# Minibinder mutations at the RecX interface

The surface this binder covers on regulatory protein RecX, from an Actinomycetota bacterium, is a patch of hydrophobic side chains on helices and an adjoining loop, bordered by arginines and acidic residues. The binder has 63 residues and three helices. All structures and binding outcomes here are computed predictions, not measurements.

Target sequence: MSRFDQPTPGSLADRQVEADPESVARTIALRRLDFAPRTRANLAATFAERGIPDDVATKVLDRFEEVGLIDDAAYAQLLLSSRSGSRGLSGPALRAEFKRRGVPDSITDQVLSEIEPEAVFSDACAIVRSKWKSSARLDDASRTRRLTAALQRRGYSFGVISRAIRAVSEEIASPD

Starting design: MGFIADGIEFFNLVYSRRENYTPEELRKGFKEYLKEKGLKFPFDEKKFKALLKYLIKEAEERQ

Co-folded model of the target and the binder:
């Protein structure tokens, strides 16, 4: 037997404890945080859907933020790493994604200001490379238009798009 | 069941013994608890520290 005893499984009698809203809110939030990282705004929306009073929701979320169970800045960094793989977003599209996830504007501004311009260019090039084969039968003008539209939807600026298409085109045209 | 749920379960067991433990003793005990359950989580230091702060503050407010 280990040094730490396991708790007895709950019975139907354990369910007779009246659900105090704060205990319910804590349970909901802890379960959701165990499953995945969450923003404060996302958990607040969940509490509203479940009928948790606003003052209770604020109390629980303030405590969770204070102790670090909620960390919107860390969430934003994690979102960058998970979404910058094969599908990178930039500029207005990335900002819109942060807003949709409930990241406050001040945190979004800070996190986006730390992205290196060369990383943005590298991500754009990766997208152009990934789509080059599917555009291989197009003439140069049609390929450029299609690639430009794809990167524009992801929020890249015209300057970055133009530079990325030119760089990848030269890369492919230059043997070895 | 995940790292937070397991940590709460562990802390409830520790508090039922009515003993004072240092944060390092709790860290070692929780790692051993996870091993005994056969769970293969990478130990998340940031989550552990946040959960510890939460549980301590909850215990303090019950007094």
């Amino acid at each position: 037997m280990s040094r730490f005893d396991q708790p007895t499984p709950g019975s139907l009698a354990d369910r007779q404890v009246e659900a105090d809203p704060e205990s319910v809110a804590r349970t909901i939030a802890l379960r959701r945080l165990d499953f995945a990282p969450r923003t404060r705004a996302n958990l607040a929306a969940t509490f509203a859907e479940r009928g948790i009073p606003d003052d209770v929701a604020t109390k629980v979320l303030d405590r969770f933020e204070e102790v670090g169970l909620i960390d919107d800045a860390a969430y934003a960094q994690l979102l960058l790493s998970s979404r910058s793989g094969s599908r990178g977003l930039s500029g207005p599209a990335l900002r819109a994604e942060f807003k949709r996830r409930g990241v406050p504007d001040s945190i979004t501004d800070q996190v986006l200001s730390e992205i290196e311009p060369e990383a943005v260019f590298s991500d754009a090039c990766a997208i152009v490379r990934s789509k080059w084969k599917s555009s291989a039968r197009l003439d140069d003008a049609s390929r450029t238009r299609r690639l430009t539209a794809a990167l524009q939807r992801r929020g890249y600026s015209f300057g970055v798009i133009s530079r990325a298409i030119r760089a990848v085109s030269e890369e492919i045209a230059s043997p070895d | 069941m995940g790292f937070i749920a397991d940590g709460i379960e562990f802390f409830n067991l520790v508090y039922s013994r009515r003993e004072n433990y240092t944060p390092e003793e709790l860290r070692k005990g929780f790692k051993e608890y996870l091993k005994e359950k056969g769970l293969k989580f990478p130990f998340d230091e940031k989550k552990f520290k946040a959960l510890l702060k939460y549980l301590i503050k909850e215990a303090e407010e019950r007094q």

Target residues are marked as RecX; all others belong to the binder. In the starting design, the backbone at the beginning of helix 1 hydrogen-bonds to RecX D34, while I4 rests against RecX L30, L33 and D34. Further along, F10, L13, V14 and R17 meet the target's N-terminal segment. Helix 3 sets A50, K53 and Y54 on the hydrophobic patch, and K46, K57, E58 and E61 form salt bridges around it.

Each variant is made from, and compared with, the parent, meaning the best design so far. Mutations carry forward only where stated.

## The binder's N-terminus and loops

M1→P/F41→H changes two loop residues, neither in steady contact with the target. In the prediction, this variant seems to bind about as strongly as the parent. The pose moves and Y54 gains a hydrogen bond to RecX R26, but both new side chains stay off the interface, which probably explains the small effect.

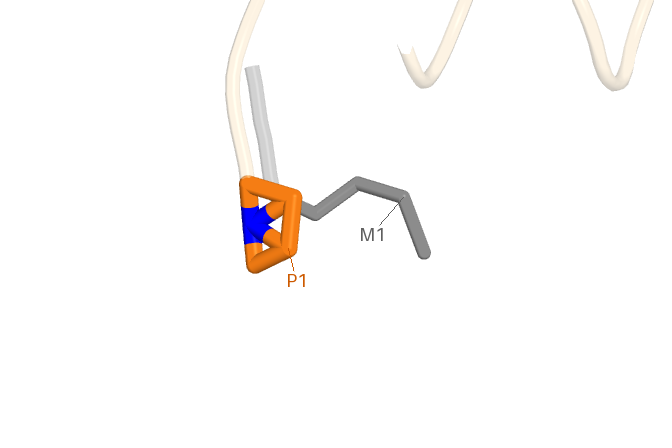
M1→P, with the old binder laid onto the new pose, the old side chain gray and the new one orange; target residues, blue in close-ups, are too distant to appear. Dashes in these pictures mark polar contacts in a single prediction; the discussion ignores those that don't recur across predictions.

## The charged rim and helix 1

F3→M/E58→L/E60→K alters both interface helices. The F3 backbone bonds to RecX D34, E58 pairs with RecX R26 and R63, and E60 has no steady partner. Judged against the parent, the variant has greatly diminished predicted binding. It cannot be placed on the target with confidence. Lost charge pairing or a disturbed start to helix 1 could contribute, but the three mutations cannot be separated.

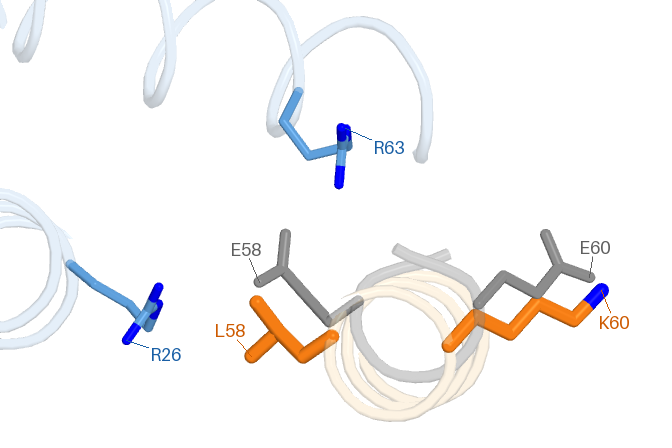
E58→L and E60→K, with RecX R26 and R63.

In L13→E/G29→E/K57→E, the old L13 lies on RecX D5, Q6 and P7, and G29 is off the interface. K57 leans on RecX R63 and V67 and pairs with RecX E66. Under these mutations, the interface is expected to become weaker. The binder shifts, E13 loses the leucine's contacts, and E57 only grazes RecX R63 and V67. Glutamate likely suits neither a packing site nor a place beside acidic RecX E66.

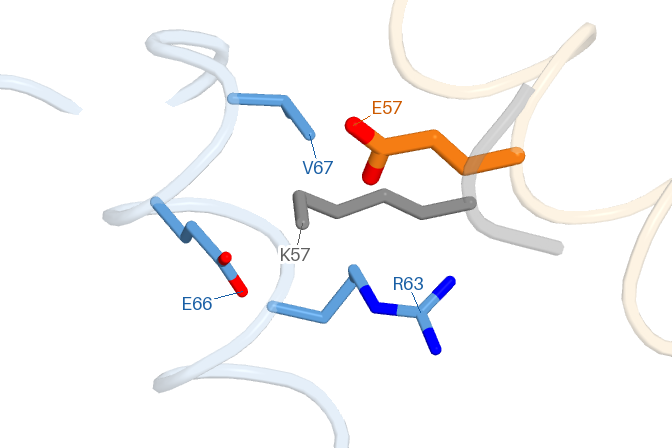
K57→E, with RecX R63, E66 and V67.

R17→F/E58→W replaces two charges with aromatic rings. R17 bonds to the RecX R3 backbone and rests on RecX F4, while E58 bridges RecX R26 and R63. Per the model, the pair probably impairs recognition severely. No reliable pose emerges, perhaps because bulky rings cannot reproduce the polar interactions at either site.

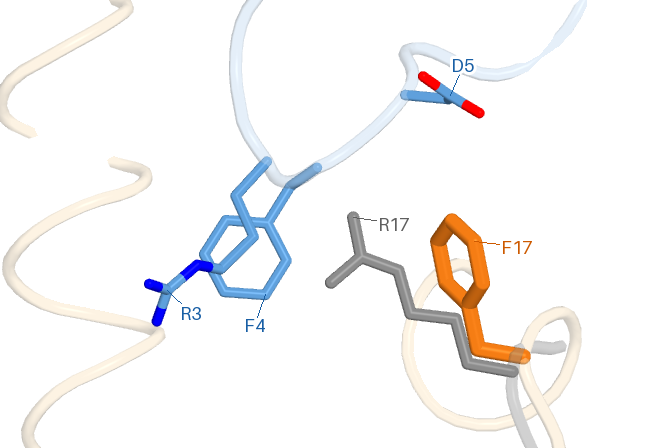
R17→F laid onto the parent's pose, with RecX R3, F4 and D5.

F3→W/R17→Q/E36→A changes F3, whose backbone meets RecX D34, R17 beside RecX R3 and F4, and the noncontacting E36. The computed outcome is a large loss of binding. W3 keeps the backbone bond, but Q17 lets go of the target, K46 loses its salt bridge to RecX D71, and K57 sits near the like-charged RecX R63. The damage appears to reach well beyond the mutated sites.

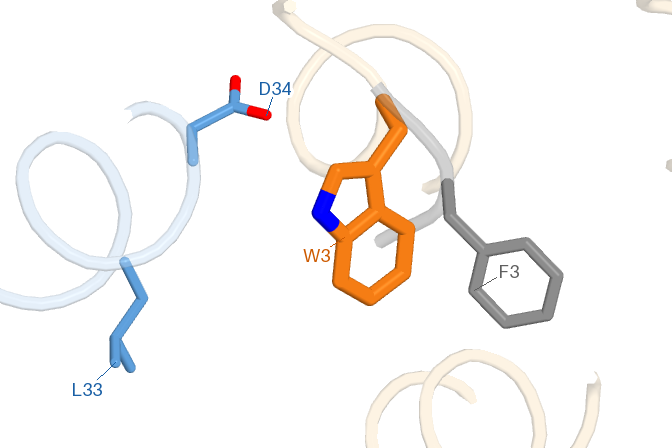
F3→W, with RecX L33 and D34.

E36→Q/K57→R/E58→N combines a change off the interface with two on the rim, where K57 pairs with RecX E66 and E58 with RecX R26 and R63. The prediction flags a possible affinity loss. R57 keeps the bridge but lies against positive RecX R63, and N58 only brushes RecX R26. Although Y54 gains a hydrogen bond to RecX R26, the charge balance around the target's arginines is probably poorer.

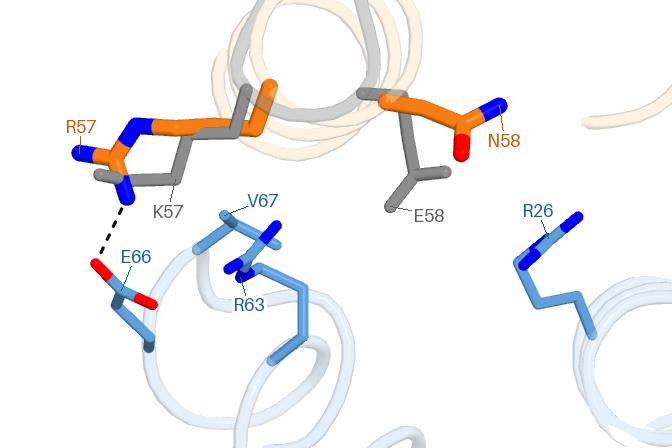
K57→R and E58→N, with RecX R26, R63, E66 and V67.

## Helix 1 around RecX D34

I4→A/K46→Y shortens the isoleucine lying on RecX L30, L33 and D34 and replaces the lysine paired with RecX D71. As modelled, the variant seems to bind far less strongly than the parent. A4 touches only RecX D34, Y46 bonds to the RecX G68 backbone, and F3 loses its backbone bond. The binder resettles with I8 and F11 on RecX L30 and Y15 on RecX R26. Alanine may be too small to seat helix 1, though the missing salt bridge could also matter.

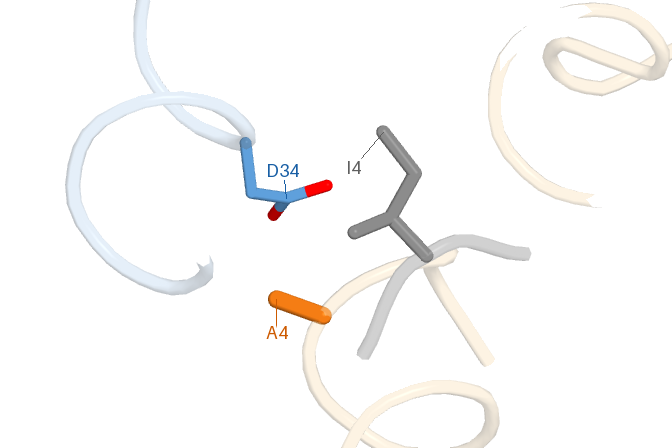
I4→A, with RecX D34 and the old binder laid onto the new pose.

I4→A/L13→V trims the same isoleucine along with the leucine on RecX D5, Q6 and P7. Relative to the parent, this confers sharply diminished predicted binding. The binder finds no dependable position. K46 is unchanged here, so the shared I4→A becomes the main suspect, although it is not tested alone.

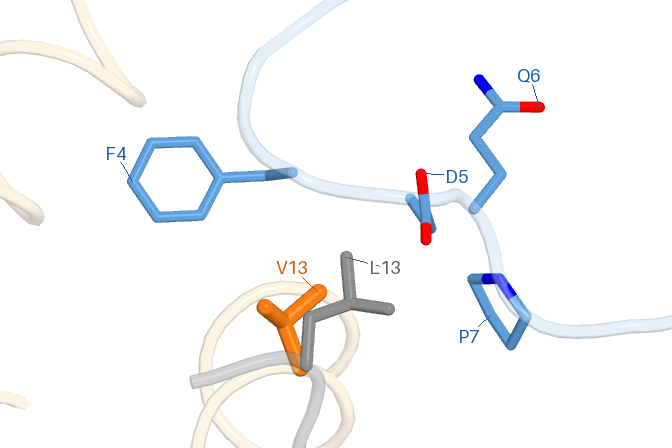
L13→V laid onto the parent's pose, with RecX F4, D5, Q6 and P7.

M1→P/D6→H/F41→H repeats the earlier loop mutations and adds one in helix 1; none of the old residues steadily touches the target. With these changes, the interface is predicted to become stronger, and the variant becomes the parent. In the shifted pose, P1 grazes RecX D34 and G2 adds a backbone hydrogen bond to it, while E61 comes near the like-charged RecX E22.

The loop mutations alone make no clear difference, so D6→H is what tips this combination. H6 has no steady target contact. Plausibly, removing a negative charge near the start of the helix makes that end a better host for the carboxylate of RecX D34.

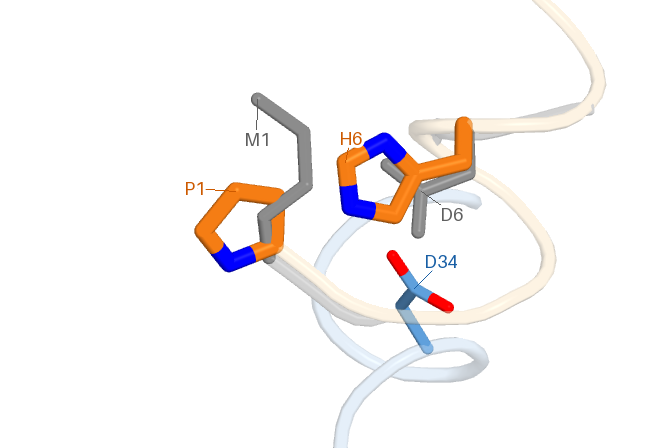
M1→P and D6→H, with RecX D34 and the old binder laid onto the new pose.

## The hydrophobic patch and neighboring helix 1

P1→Q/Y54→L/K57→L replaces the proline grazing RecX D34 and two helix 3 residues. Y54 covers RecX R26, R63, F64, V67 and L69, and K57 lies along RecX R63, E66 and V67. According to the model, recognition is probably left intact. L54 still reaches RecX R63, F64 and V67, and L57 rests on RecX R63 and E66. Nonpolar packing may offset the loss of the lysine's salt bridge and of the one between E58 and RecX R63.

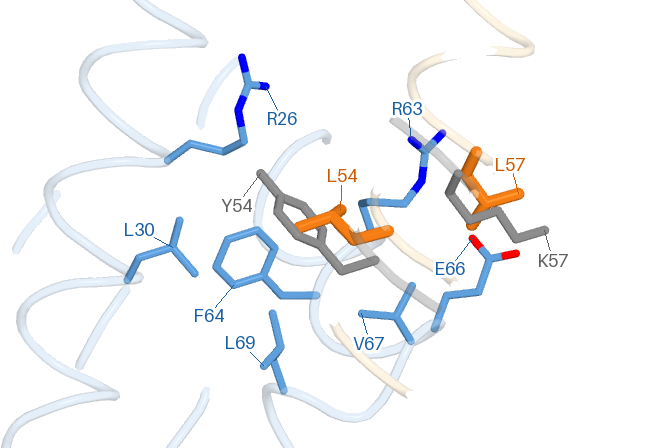
Y54→L and K57→L, with RecX R26, L30, R63, F64, E66, V67 and L69.

G7→Q/K49→E changes residues in helices 1 and 3 that have no steady target contact. The predicted result is a loss of binding. Neither new residue engages the target, but the pose moves: L51 meets RecX L69, K57 nears RecX R63, and E58 takes over from E61 beside RecX E22. Those like-charge pairs may be costly, though the contacts do not explain the movement.

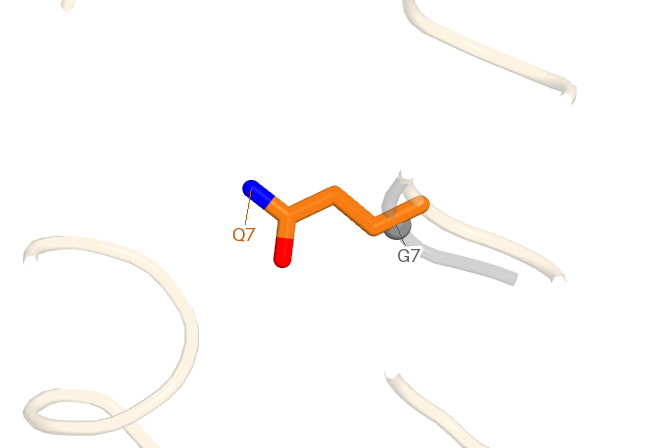
G7→Q, with no target residue near enough to draw.

G2→Y/I4→T/K47→Q changes two residues whose backbones bond to RecX D34, plus the noncontacting K47. I4 also covers RecX L30 and L33. The model flags a possible large drop in affinity. No trustworthy pose remains. Threonine, being smaller and more polar, probably fits the target's leucines poorly, and tyrosine may disfavor a backbone shape that glycine allows.

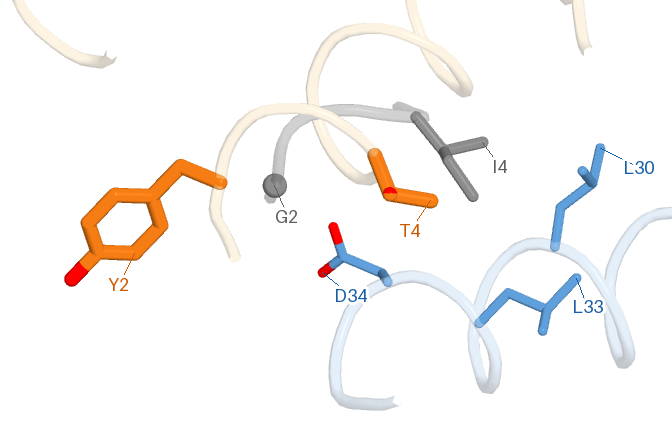
I4→T and G2→Y, with RecX L30, L33 and D34.

In F3→Y/Y15→F/E19→S, the old F3 bonds through its backbone to RecX D34, Y15 skims RecX T8, and E19 is off the interface. The variant appears, by prediction, to bind less strongly than the parent. The pose shifts, with Y3 keeping the bond and F15 losing its light contact. These small differences do not clearly account for the result.

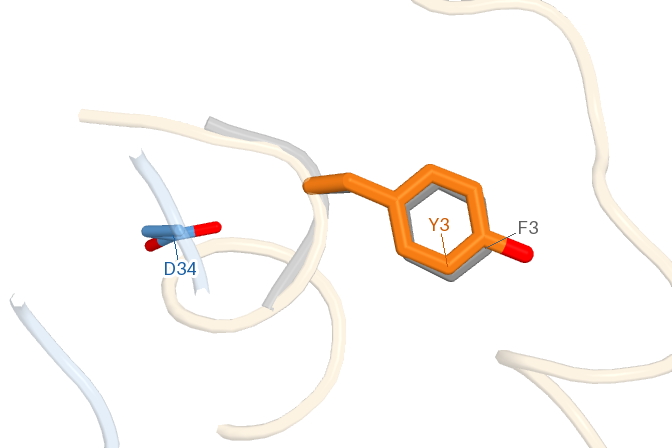
F3→Y, with RecX D34.

## Helix 3 along RecX R63

K47→L/K57→I replaces two lysines with hydrophobic residues. K47 has no steady partner, while K57 lies on RecX R63 and V67 and pairs with RecX E66. Judged against the parent, the pair confers improved predicted binding, and both mutations carry forward into a new parent. L47 lightly touches RecX L69, I57 sits against RecX R63, and the adjusted pose takes E61 away from RecX E22. A neutral side chain can lie along an arginine without repelling it, which may outweigh the lost salt bridge, but neither mutation can take sole credit.

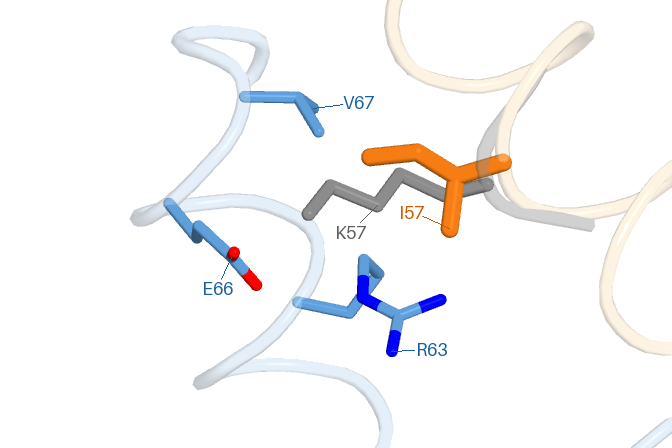
K57→I, with RecX R63, E66 and V67.

R18→G/E58→L removes a noncontacting loop arginine and the glutamate bridging RecX R26 and R63. Under these mutations, the modelled interface becomes neither stronger nor weaker. The binder shifts and L58 settles against RecX R26, so packing may stand in for charge pairing. The E58 salt bridges look dispensable in this parent, which cautions against blaming E58→L alone for the earlier F3→M/E58→L/E60→K result.

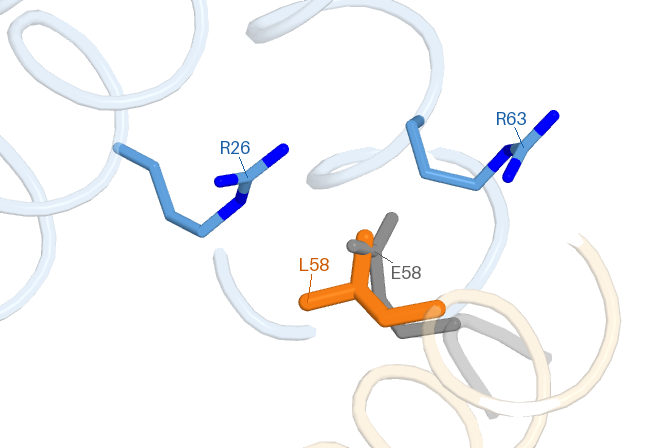
E58→L, with RecX R26 and R63.

A5→L/L51→Y/E58→R enlarges A5, whose backbone bonds to RecX D34, and L51, which skims RecX L69. It also reverses the charge facing RecX R26 and R63. Per the model, this probably does severe harm to recognition. The binder's placement becomes uncertain. Repulsion among arginines is a likely contributor, and the two larger side chains may add crowding.

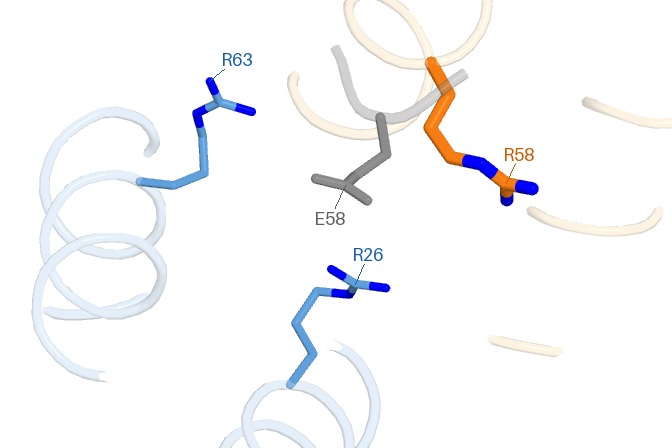
E58→R laid onto the parent's pose, with RecX R26 and R63.

## The central patch and the helices behind it

I8→M/L51→Y/Y54→L changes I8 and L51, in light contact with RecX L30 and L69 respectively, and Y54, which covers RecX R63, F64, V67 and L69. The expected outcome is a large loss of binding. M8 and Y51 both press on RecX L30, L54 no longer reaches RecX L69, and K46 parts from RecX D71. Since Y54→L is tolerated in an earlier combination, the changes at 8 and 51 seem likelier to be displacing the binder.

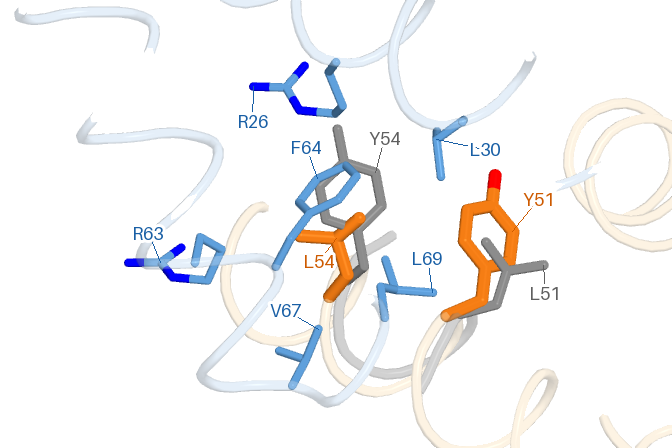
Y54→L and L51→Y, with RecX R26, L30, R63, F64, V67 and L69 and the old binder laid onto the new pose.

L26→F/K31→I/F48→S alters residues in helices 2 and 3, none steadily touching the target. The prediction flags this as possibly neutral for affinity. The replacements also stay clear of the target, presumably leaving the binding face as it is.

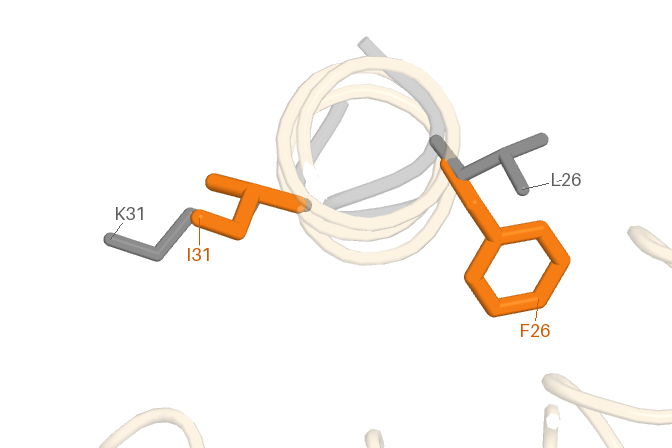
L26→F and K31→I, with no target residue near enough to draw.

F3→L/L51→A/K53→R changes F3 at the backbone contact with RecX D34, L51 at the edge of RecX L69, and K53 on RecX V67. In the model, this variant seems to bind far less strongly than the parent. There is no convincing pose from which to read contacts. Smaller side chains at 3 and 51 may undermine the packing that positions the helices, though K53→R cannot be excluded.

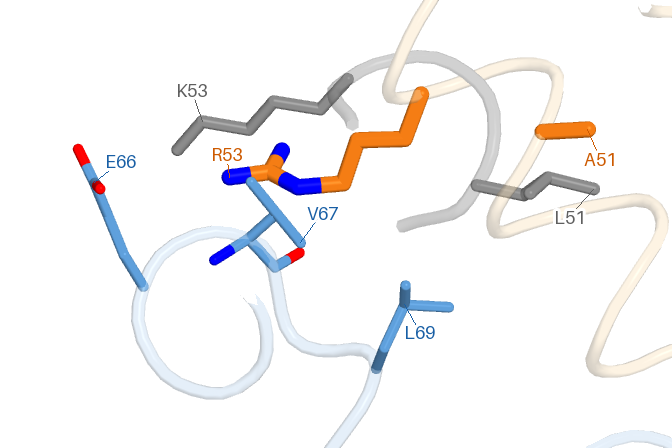
K53→R and L51→A laid onto the parent's pose, with RecX E66, V67 and L69.

## The whole interface

The best design overall carries M1→P/D6→H/F41→H/K47→L/K57→I. It is predicted to bind better than the starting design, and its interface is modelled with confidence.

Final design: PGFIAHGIEFFNLVYSRRENYTPEELRKGFKEYLKEKGLKHPFDEKLFKALLKYLIIEAEERQ

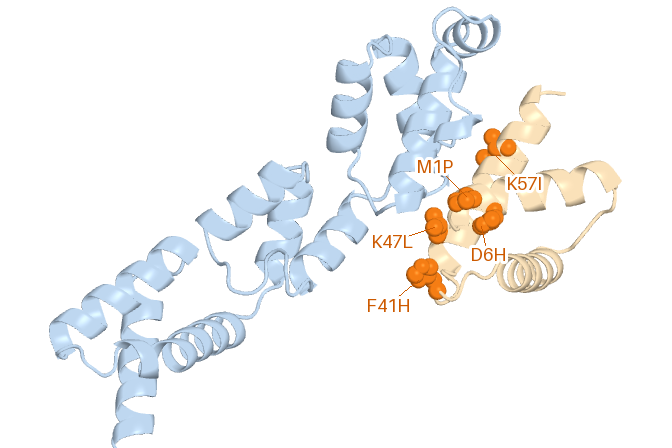
The final complex, with RecX pale blue, the binder pale orange and side chains that differ from the start as orange spheres.

The predictions favor a binder that presents the backbone of residues 2 to 5 to RecX D34, with a sizeable hydrophobic residue such as I4 on RecX L30 and L33. Histidine is preferred to aspartate at nearby position 6. F3 and L51 are worth keeping despite their limited side-chain contact with the target: every variant that changes either fares worse, though always alongside other mutations.

On helix 3, the predictions favor nonpolar surface from A50, Y54 and the K53 side chain over RecX F64 and V67 to L69, with an uncharged, hydrophobic residue at 57 against RecX R63. Complementary charges frame this patch: K46 faces RecX D71, E58 faces RecX R26 and R63, and E61 also meets RecX R63. Leucine can serve at 54 or 58 in some combinations.

The changes to avoid, judging by the combinations predicted to bind less well, are a small or polar residue at 4, either glutamate or arginine at 57, arginine or tryptophan at 58, and added bulk at 2 or 5, where the backbone holds RecX D34.